A tyrosine on a helix of the target, an alkylhydroperoxidase from Pseudonocardiaceae, lies where the first two helices of a 66-residue minibinder meet its surface. The structures here, and whether each substitution helps or hurts binding, are computed and have not been checked by experiment.

Target: MLDPGKGAAFTALGELAKAAEENSSLSSGLRELIKLRCSQLNGCEYCVRLHSAHREEAPELFDNLPEWRTHPAFTGRERAALALAEAVTLVHAGQVSRPLLEAAMREFGEAGTRELLWIAIVINSYNRLAISTRFA

Starting binder: QSPLNFLFERMHPNFQYSSRITDAMVRVFEREIVRQAERRGASPREARKALREFRRLVREIRRARQ

Computed backbone of the complex, before any changes:
């Protein structure tokens, strides 16, 4: 049984996670929704439980997250963030399109869009580590 | 080498940058600590230690935000 939490690389991932969210312009609720959605897409059950703990920050959004494209509770701003995070997570199935990136930049600016990308990359790294070591 | 190390390293960023830490969140993380301890065969002593360390972290973060 391989422990995913050992070694210098895991420690460095933790520092990257801190840097990705330190002084963030994004709300805590939106950041957690992104992490939860990426975890759902990757099938990381442990990560889904962990990030679902933030449900009270936006109960209706958390409860309906799989239907974010159509559910009326999600704003255009929230949809742009989730679309970007899904595209990053599913990069093997397609690219992050220019219109999608531009939509995120319209809502969040260059800096906010950069924050969204790094949050998605970081959570995908944790998802991959947990799934690969069968940490459930 | 604690089987709970992965859990602890994930928990710190989840609380440090959250806008608030509710009692409901704390309970979910406490349940996860117990779940992971049981799945990994940790002794009751190890599980209680992990819970105490988690509770200390929560108190420190809440205090820093007052």
């Amino acid at each position: 049984m391989l422990d995913p939490g050992k070694g210098a690389a895991f420690t460095a991932l933790g520092e990257l996670a801190k840097a990705a969210e330190e002084n963030s312009s994004l709300s805590s609720g939106l950041r957690e929704l992104i992490k939860l959605r990426c975890s759902q897409l990757n099938g990381c059950e442990y990560c889904v439980r962990l990030h679902s703990a933030h449900r009270e920050e936006a109960p209706e959004l958390f409860d309906n997250l799989p239907e974010w494209r159509t559910h009326p509770a999600f704003t255009g701003r929230e949809r742009a963030a989730l679309a970007l995070a899904e595209a990053v997570t599913l990069v093997h199935a397609g690219q992050v399109s220019r219109p999608l990136l531009e939509a995120a930049m319209r809502e969040f600016g260059e800096a906010g869009t950069r924050e969204l990308l790094w949050i998605a990359i970081v959570i995908n790294s944790y998802n991959r580590l947990a799934i690969s070591t069968r940490f459930a | 080498q604690s089987p709970l190390n992965f859990l602890f390293e994930r928990m710190h960023p989840n609380f440090q940058y959250s806008s608030r830490i509710t009692d409901a969140m704390v309970r979910v993380f406490e349940r996860e600590i117990v779940r992971q301890a049981e799945r990994r065969g940790a002794s009751p002593r190890e599980a209680r230690k992990a819970l105490r360390e988690f509770r200390r972290l929560v108190r420190e973060i809440r205090r820093a935000r007052q």

That tyrosine is Tyr46. With Phe10, Tyr126, Leu129 and Phe135, it forms a hydrophobic pocket around the binder's Phe6. The binder's second helix lies along target Arg49, Leu50, Ala53 and His54. Each mutant is built on and compared with the reference, the best design so far. Substituted residues always belong to the binder, and their contact partners to the target.

What does threonine in place of Asn14 do, where the first helix grazes target Glu32, Lys35, Leu50, His51 and His54?

Prediction: The substitution is computed to be favorable and enters the reference. Threonine also makes only glancing contacts, and binder Arg10 loses its hydrogen bond to His51, so the interface offers no clear explanation.

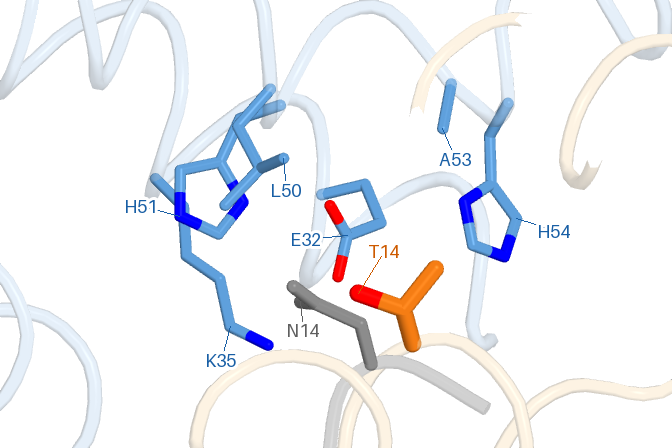
Threonine (orange) in place of Asn14 (gray), with target Glu32, His51 and His54 in blue. Each close-up shows one of several predicted models, with close polar atoms joined by dashes; a bond that most other predictions lack is treated as absent in the text.

What about glutamine in place of Pro3, a loop residue skimming Asp3 and Phe135, with alanine in place of Leu7, which rests on Tyr46?

Prediction: The pair is predicted to be harmful and is dropped. The binder shifts, and its Ala7 and Phe6 lack contact with Tyr46. Lost hydrophobic packing may be responsible, though neither substitution is isolated.

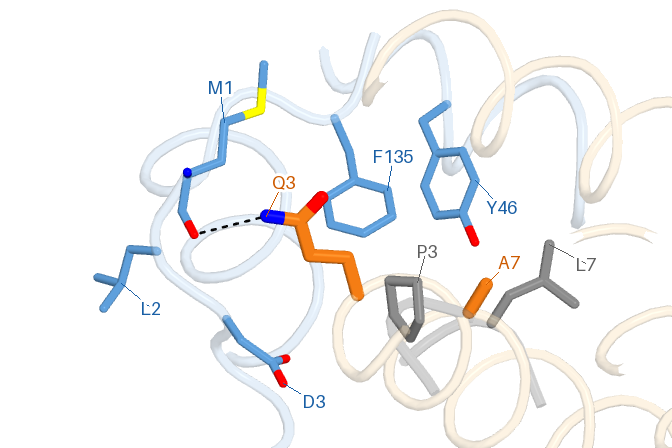
Glutamine in place of Pro3 and alanine in place of Leu7, with target Asp3, Tyr46 and Phe135.

How does glutamine fare in place of both Arg10, which touches Leu50 and Tyr126 near Lys35, and Arg48, away from the interface on the third helix?

Prediction: This mutant is expected to enhance affinity and becomes the reference. Gln10 keeps the packing and hydrogen-bonds to Tyr46. That bond and relief from Lys35's positive charge probably help, although Gln48 may contribute.

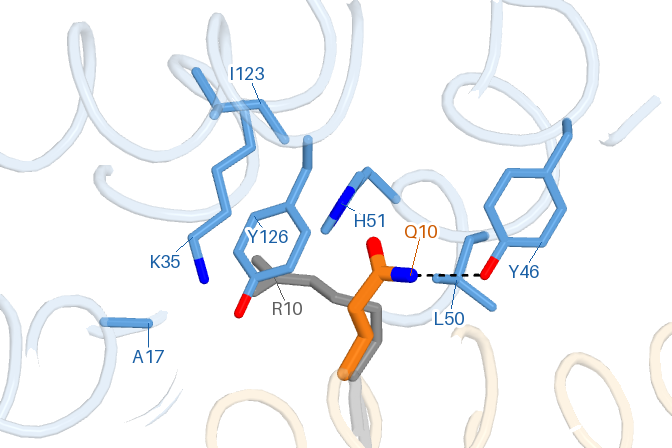
Glutamine in place of Arg10, with target Lys35, Tyr46, Leu50 and Tyr126.

What follows from isoleucine in place of Thr14, which brushes target Glu32, Ala53 and His54?

Prediction: It is predicted to be tolerated, and the reference stands. Isoleucine reaches His51 without benefit, suggesting that either beta-branched side chain fits.

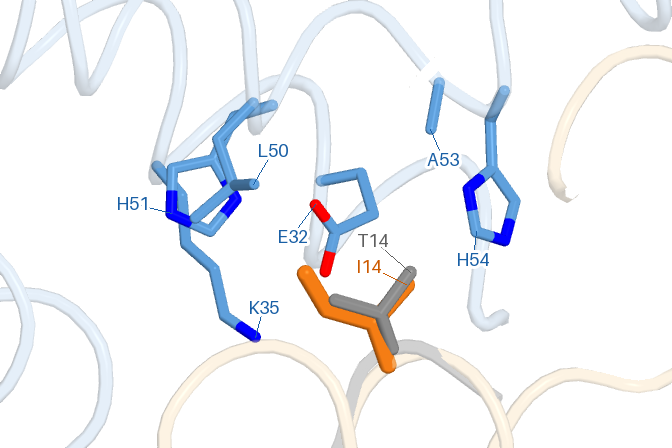
Isoleucine in place of Thr14, with target Glu32, His51 and His54.

Binder Tyr17 lies against Glu21 and Glu22, while binder Gln36 touches Phe135 and hydrogen-bonds to the Ala136 backbone. What happens with phenylalanine in place of Tyr17 and serine in place of Gln36?

Prediction: Together they are predicted to destabilize the complex greatly and are discarded. Phe17 retains tyrosine's contacts, including a backbone hydrogen bond to Arg31, whereas Ser36 hardly reaches the target. The short serine is the likelier cause, but tyrosine's missing hydroxyl could also matter.

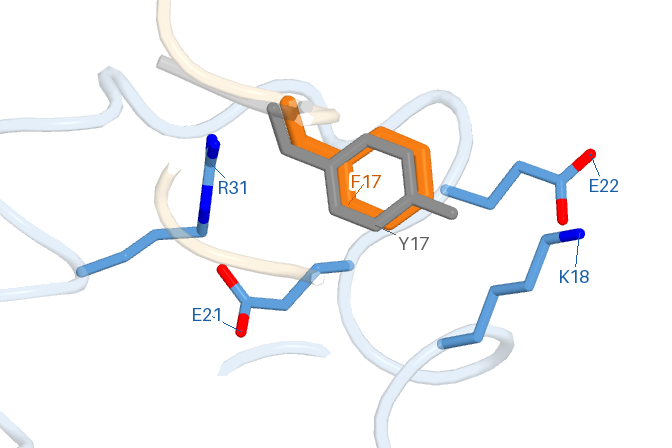
Phenylalanine in place of Tyr17, with target Lys18, Glu21, Glu22 and Arg31.

On the second helix, how does tryptophan do in place of Val28, which sits against Ala53?

Prediction: Tryptophan is computed to be unfavorable, so valine stays. The ring adds contact with Arg49 and Leu50, but binder Met25 loses Ala53 and binder Arg35 stops leaning on Arg49, suggesting crowding.

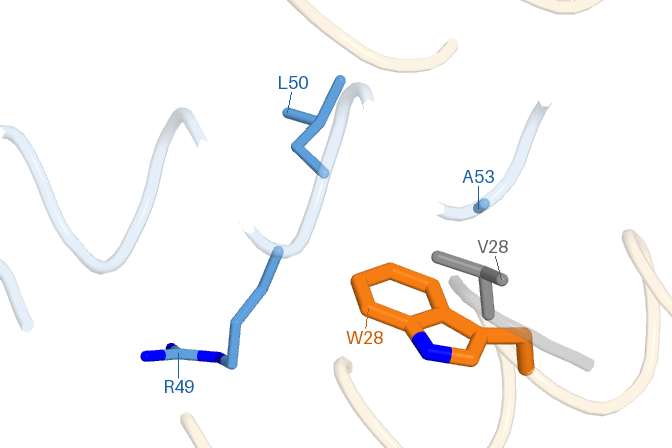
Tryptophan in place of Val28, with target Arg49, Leu50 and Ala53.

And tyrosine in place of Met25, which covers Ala53 and His54?

Prediction: This is expected to reduce affinity and is not kept. Tyrosine touches the same residues, so the contacts leave the loss unexplained; flexible methionine may simply fit better.

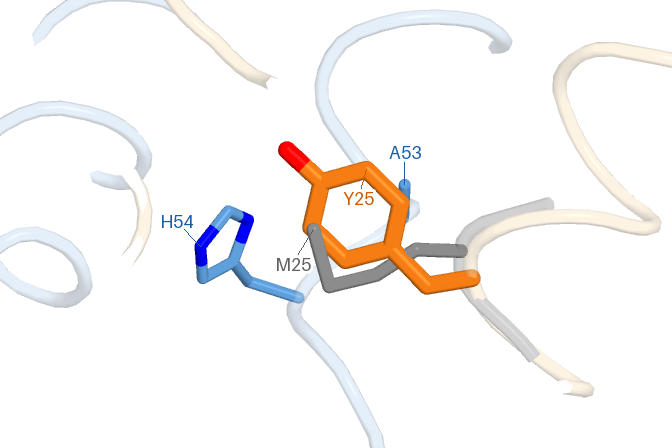
Tyrosine in place of Met25, with target Ala53 and His54.

What of histidine in place of that same Met25, with threonine in place of Ser19, whose loop backbone hydrogen-bonds to Ser28?

Prediction: The combination is predicted to be very damaging and is set aside. His25 bonds to the Ala53 backbone, but Thr19 loses the Ser28 bond. Either a loosened loop or methionine's removal could be costly.

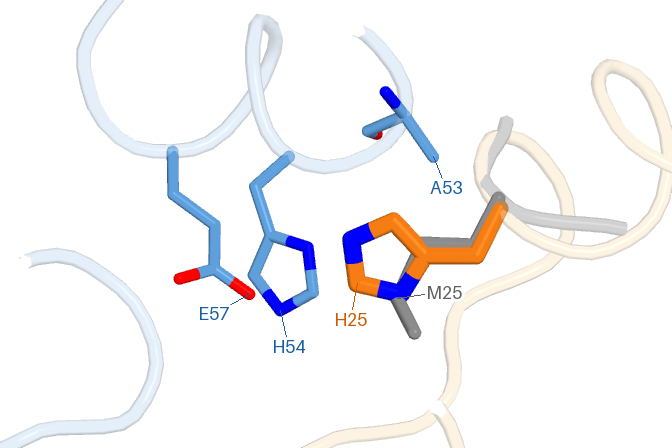
Histidine in place of Met25, with target Ala53, His54 and Glu57.

What comes of asparagine in place of Pro13, a first-helix residue in faint contact with Glu21 and Lys35?

Prediction: Asparagine is predicted to stabilize the complex and is carried forward. It hydrogen-bonds to Glu21, while binder Glu9 and Ser18 gain bonds to Tyr126 and His54, respectively. Replacing proline, which lacks a backbone amide hydrogen, may also steady the helix.

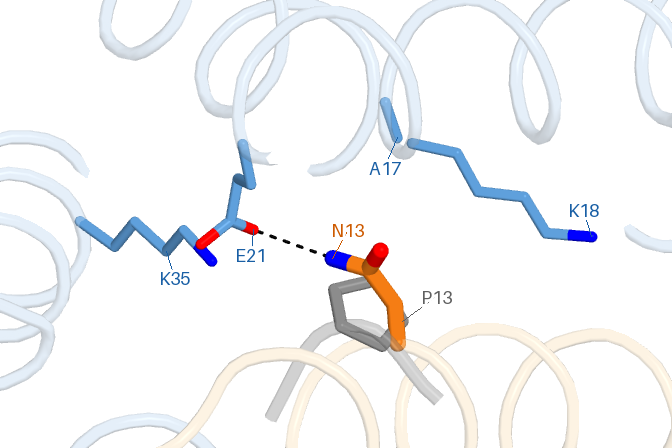
Asparagine in place of Pro13, with target Lys18, Glu21 and Lys35.

How does tyrosine perform in place of Ala24, which touches Glu56?

Prediction: It is predicted to be harmless, leaving the reference unchanged. The ring adds Ala53 and Arg55 as partners, perhaps offset by binder Asn13 losing its Glu21 bond.

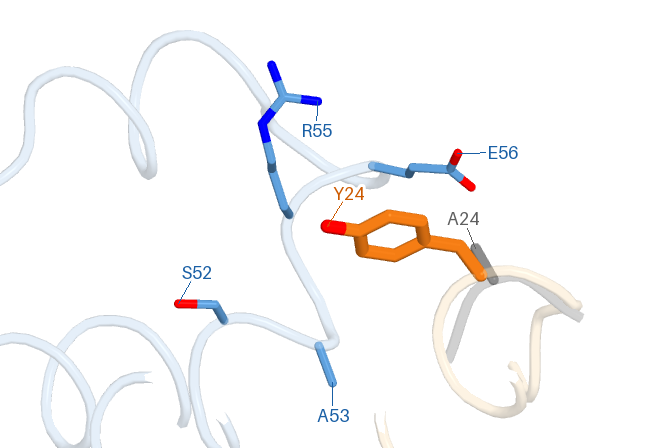
Tyrosine in place of Ala24, with target Ala53, Arg55 and Glu56.

What about glutamate in place of both Gln1, which grazes Gly5 and Lys6, and Ser18, a loop residue hydrogen-bonded to His54?

Prediction: This mutant is computed to be strongly unfavorable and is dropped. Glu1 has no lasting contact. Glu18 bonds to Ser28 and His54, yet binder Glu9, Asn13 and Tyr17 lose hydrogen bonds, so the longer, charged side chain may displace the first helix.

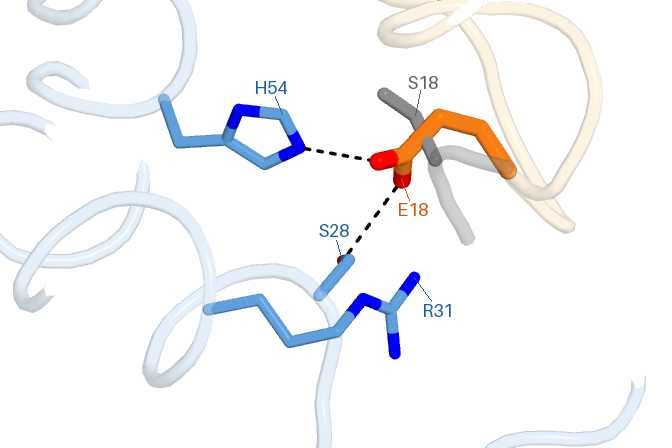
Glutamate in place of Ser18, with target Ser28, Arg31 and His54.

Further along the loop, what does glutamine do in place of Arg20, which only skims Glu57?

Prediction: The change is computed to be neutral and is not adopted. Glutamine is equally peripheral, which probably explains the indifference.

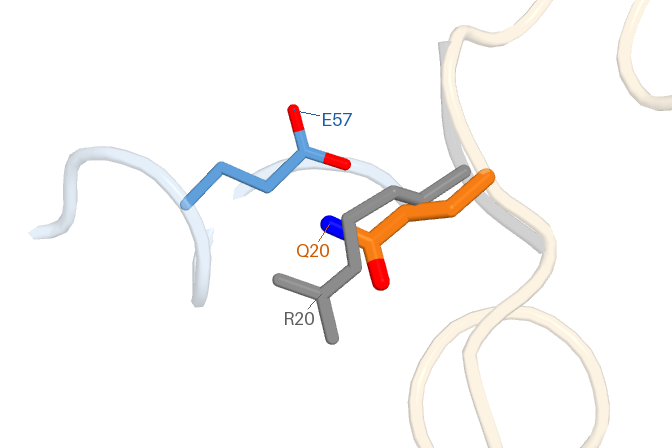
Glutamine in place of Arg20, with target Glu57.

What results from leucine in place of Phe15 and glutamate in place of Arg45, neither of which steadily touches the target?

Prediction: The pair is predicted to be advantageous and joins the reference. Neither new residue engages the target, although binder Thr22 now meets Glu57. An effect on the binder's fold or charge is possible, but the contacts do not establish one.

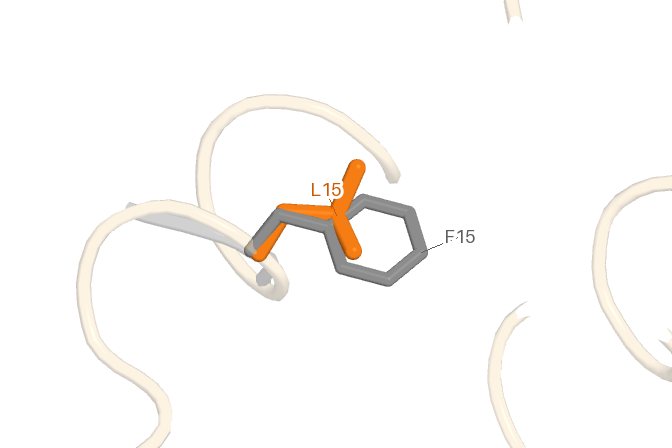
Leucine in place of Phe15, with no target residue near enough to draw.

How does methionine fare in place of Gln10, which hydrogen-bonds to Tyr46 and touches Leu50 and Tyr126?

Prediction: Methionine is expected to reduce affinity sharply, so glutamine remains. Packing extends to Cys47 and His51, but the side-chain bond to Tyr46 disappears, as does binder Asn13's bond to Glu21. A neutral polar group seems worth more here than extra hydrophobic contact.

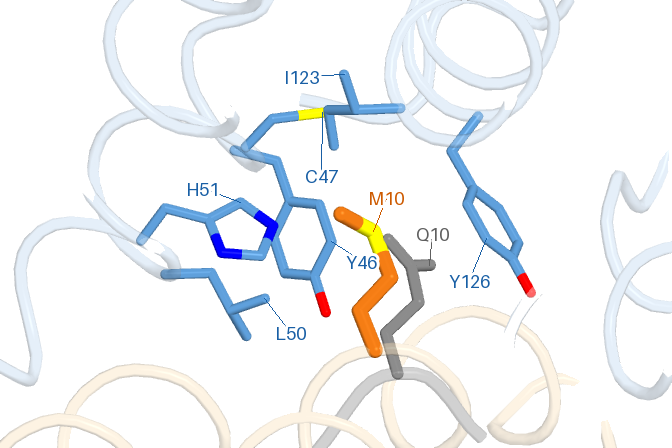
Methionine in place of Gln10, with target Tyr46, Cys47, His51 and Tyr126.

Binder Glu9 touches Phe10 and bonds to Tyr126; binder Glu32 touches Tyr46 and forms a salt bridge with Arg49. What happens with lysine in place of Glu9 and aspartate in place of Glu32?

Prediction: They are predicted to be very harmful and are discarded. Lys9 keeps Phe10 but loses the Tyr126 bond, while the shorter Asp32 keeps the bridge but loses Tyr46. Either loss could matter.

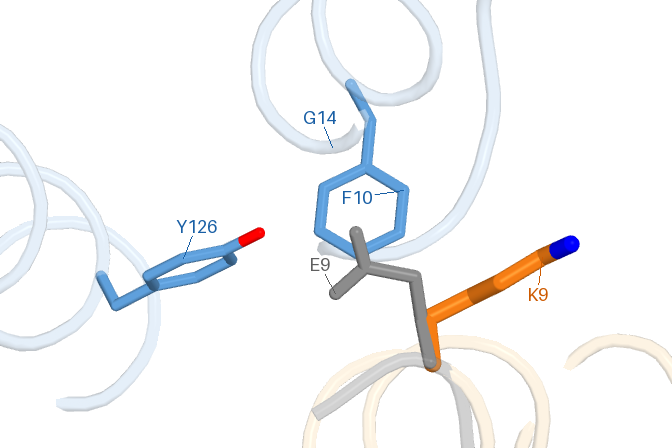
Lysine in place of Glu9, with target Phe10, Gly14 and Tyr126.

And histidine in place of Val28, beside Ala53?

Prediction: Histidine is predicted to be tolerated, without displacing the reference. It touches Ser52 and Ala53 and bonds to the Arg49 backbone. Being smaller than tryptophan, it presumably avoids crowding.

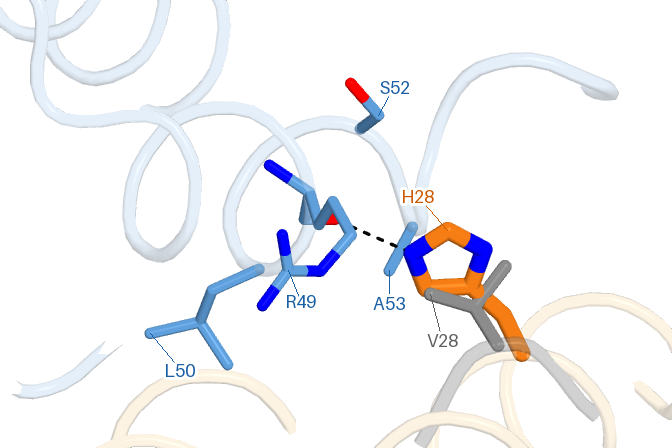
Histidine in place of Val28, with target Arg49, Ser52 and Ala53.

What of glutamate in place of Ser19, hydrogen-bonded to Ser28, with leucine in place of Arg35, which lies against the similarly charged Arg49?

Prediction: Affinity is expected to stay about level, and neither is kept. Glu19 preserves the backbone bond and Leu35 still touches Arg49. Binder Arg39 now approaches Arg49, possibly restoring the repulsion.

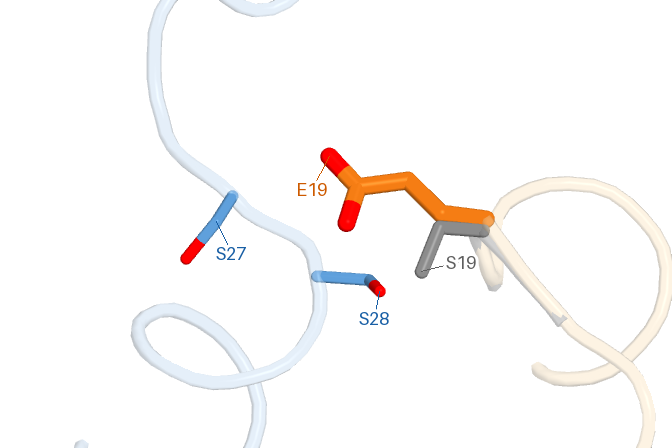
Glutamate in place of Ser19, with target Ser27 and Ser28.

Binder Leu7 and Glu32 both rest on Tyr46, the latter also pairing with Arg49. What follows from phenylalanine in place of Leu7 and arginine in place of Glu32?

Prediction: This mutant is predicted to destabilize the complex severely and is dropped. Phe7 still meets Tyr46, but Arg32 leaves it and sets a positive charge beside Arg49. Repulsion is a plausible cause, though phenylalanine's share is unknown.

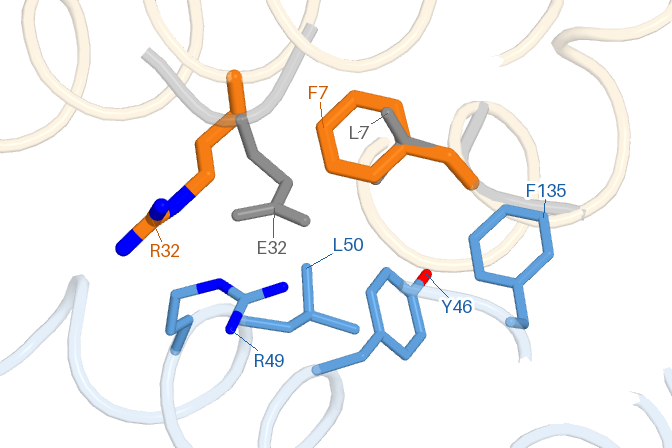
Phenylalanine in place of Leu7 and arginine in place of Glu32, with target Tyr46 and Arg49.

How does lysine in place of Met25, over Ala53 and His54, combine with leucine in place of Arg35, against Arg49?

Prediction: The pair is computed to be unfavorable, and the reference holds. Lys25 bonds to His54 and forms salt bridges with Glu56 and Glu57, while Leu35 scarcely reaches Arg49. Since Leu35 appears in an earlier neutral mutant, suspicion falls on lysine, whose charge may be costly to pull out of water.

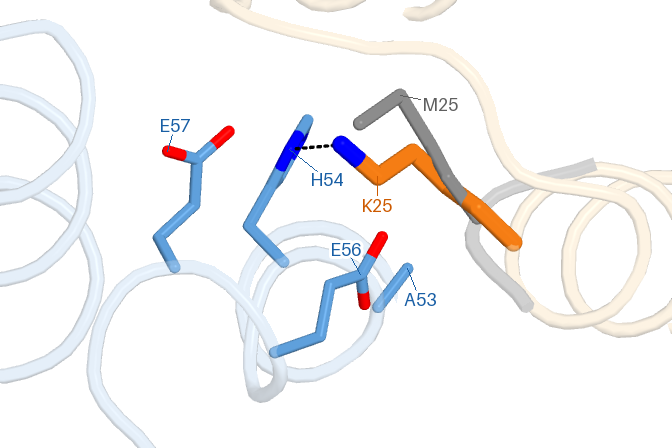
Lysine in place of Met25, with target Ala53, His54, Glu56 and Glu57.

The best design carries Gln10, Asn13, Thr14, Leu15, Glu45 and Gln48. It is computed to be far more favorable than the start, with a confidently modelled interface.

Final binder: QSPLNFLFEQMHNTLQYSSRITDAMVRVFEREIVRQAERRGASPEEAQKALREFRRLVREIRRARQ

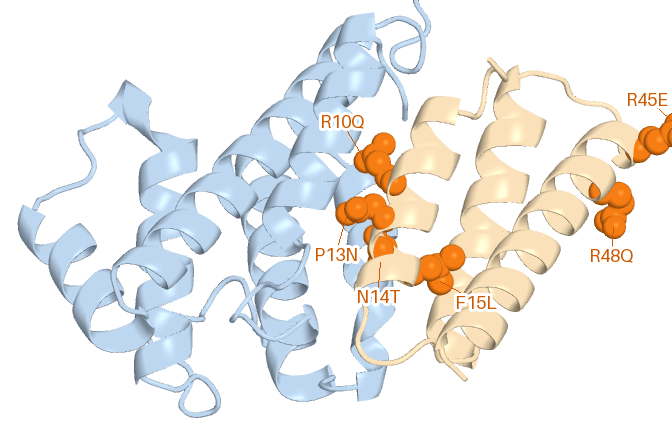
The final complex, with the target pale blue, the binder pale orange and the changed side chains as orange spheres.

The predictions favor a binder that surrounds target Tyr46 with hydrophobic Phe6 and Leu7, a neutral hydrogen-bonding Gln10, and a Glu32 that also pairs with Arg49. Phe6 is never varied, so its role is inferred from contacts alone. They also favor asparagine at binder position 13 facing Glu21, a beta-branched residue at 14, methionine at 25 and modest bulk at 28. Paired substitutions suggest, less firmly, keeping binder Glu9, Tyr17, a small Ser18, Gln36 and the backbone bond from position 19 to Ser28. They disfavor reversing the binder's charge at 32, and trading established hydrogen bonds or packing for a larger side chain that merely touches more of the target.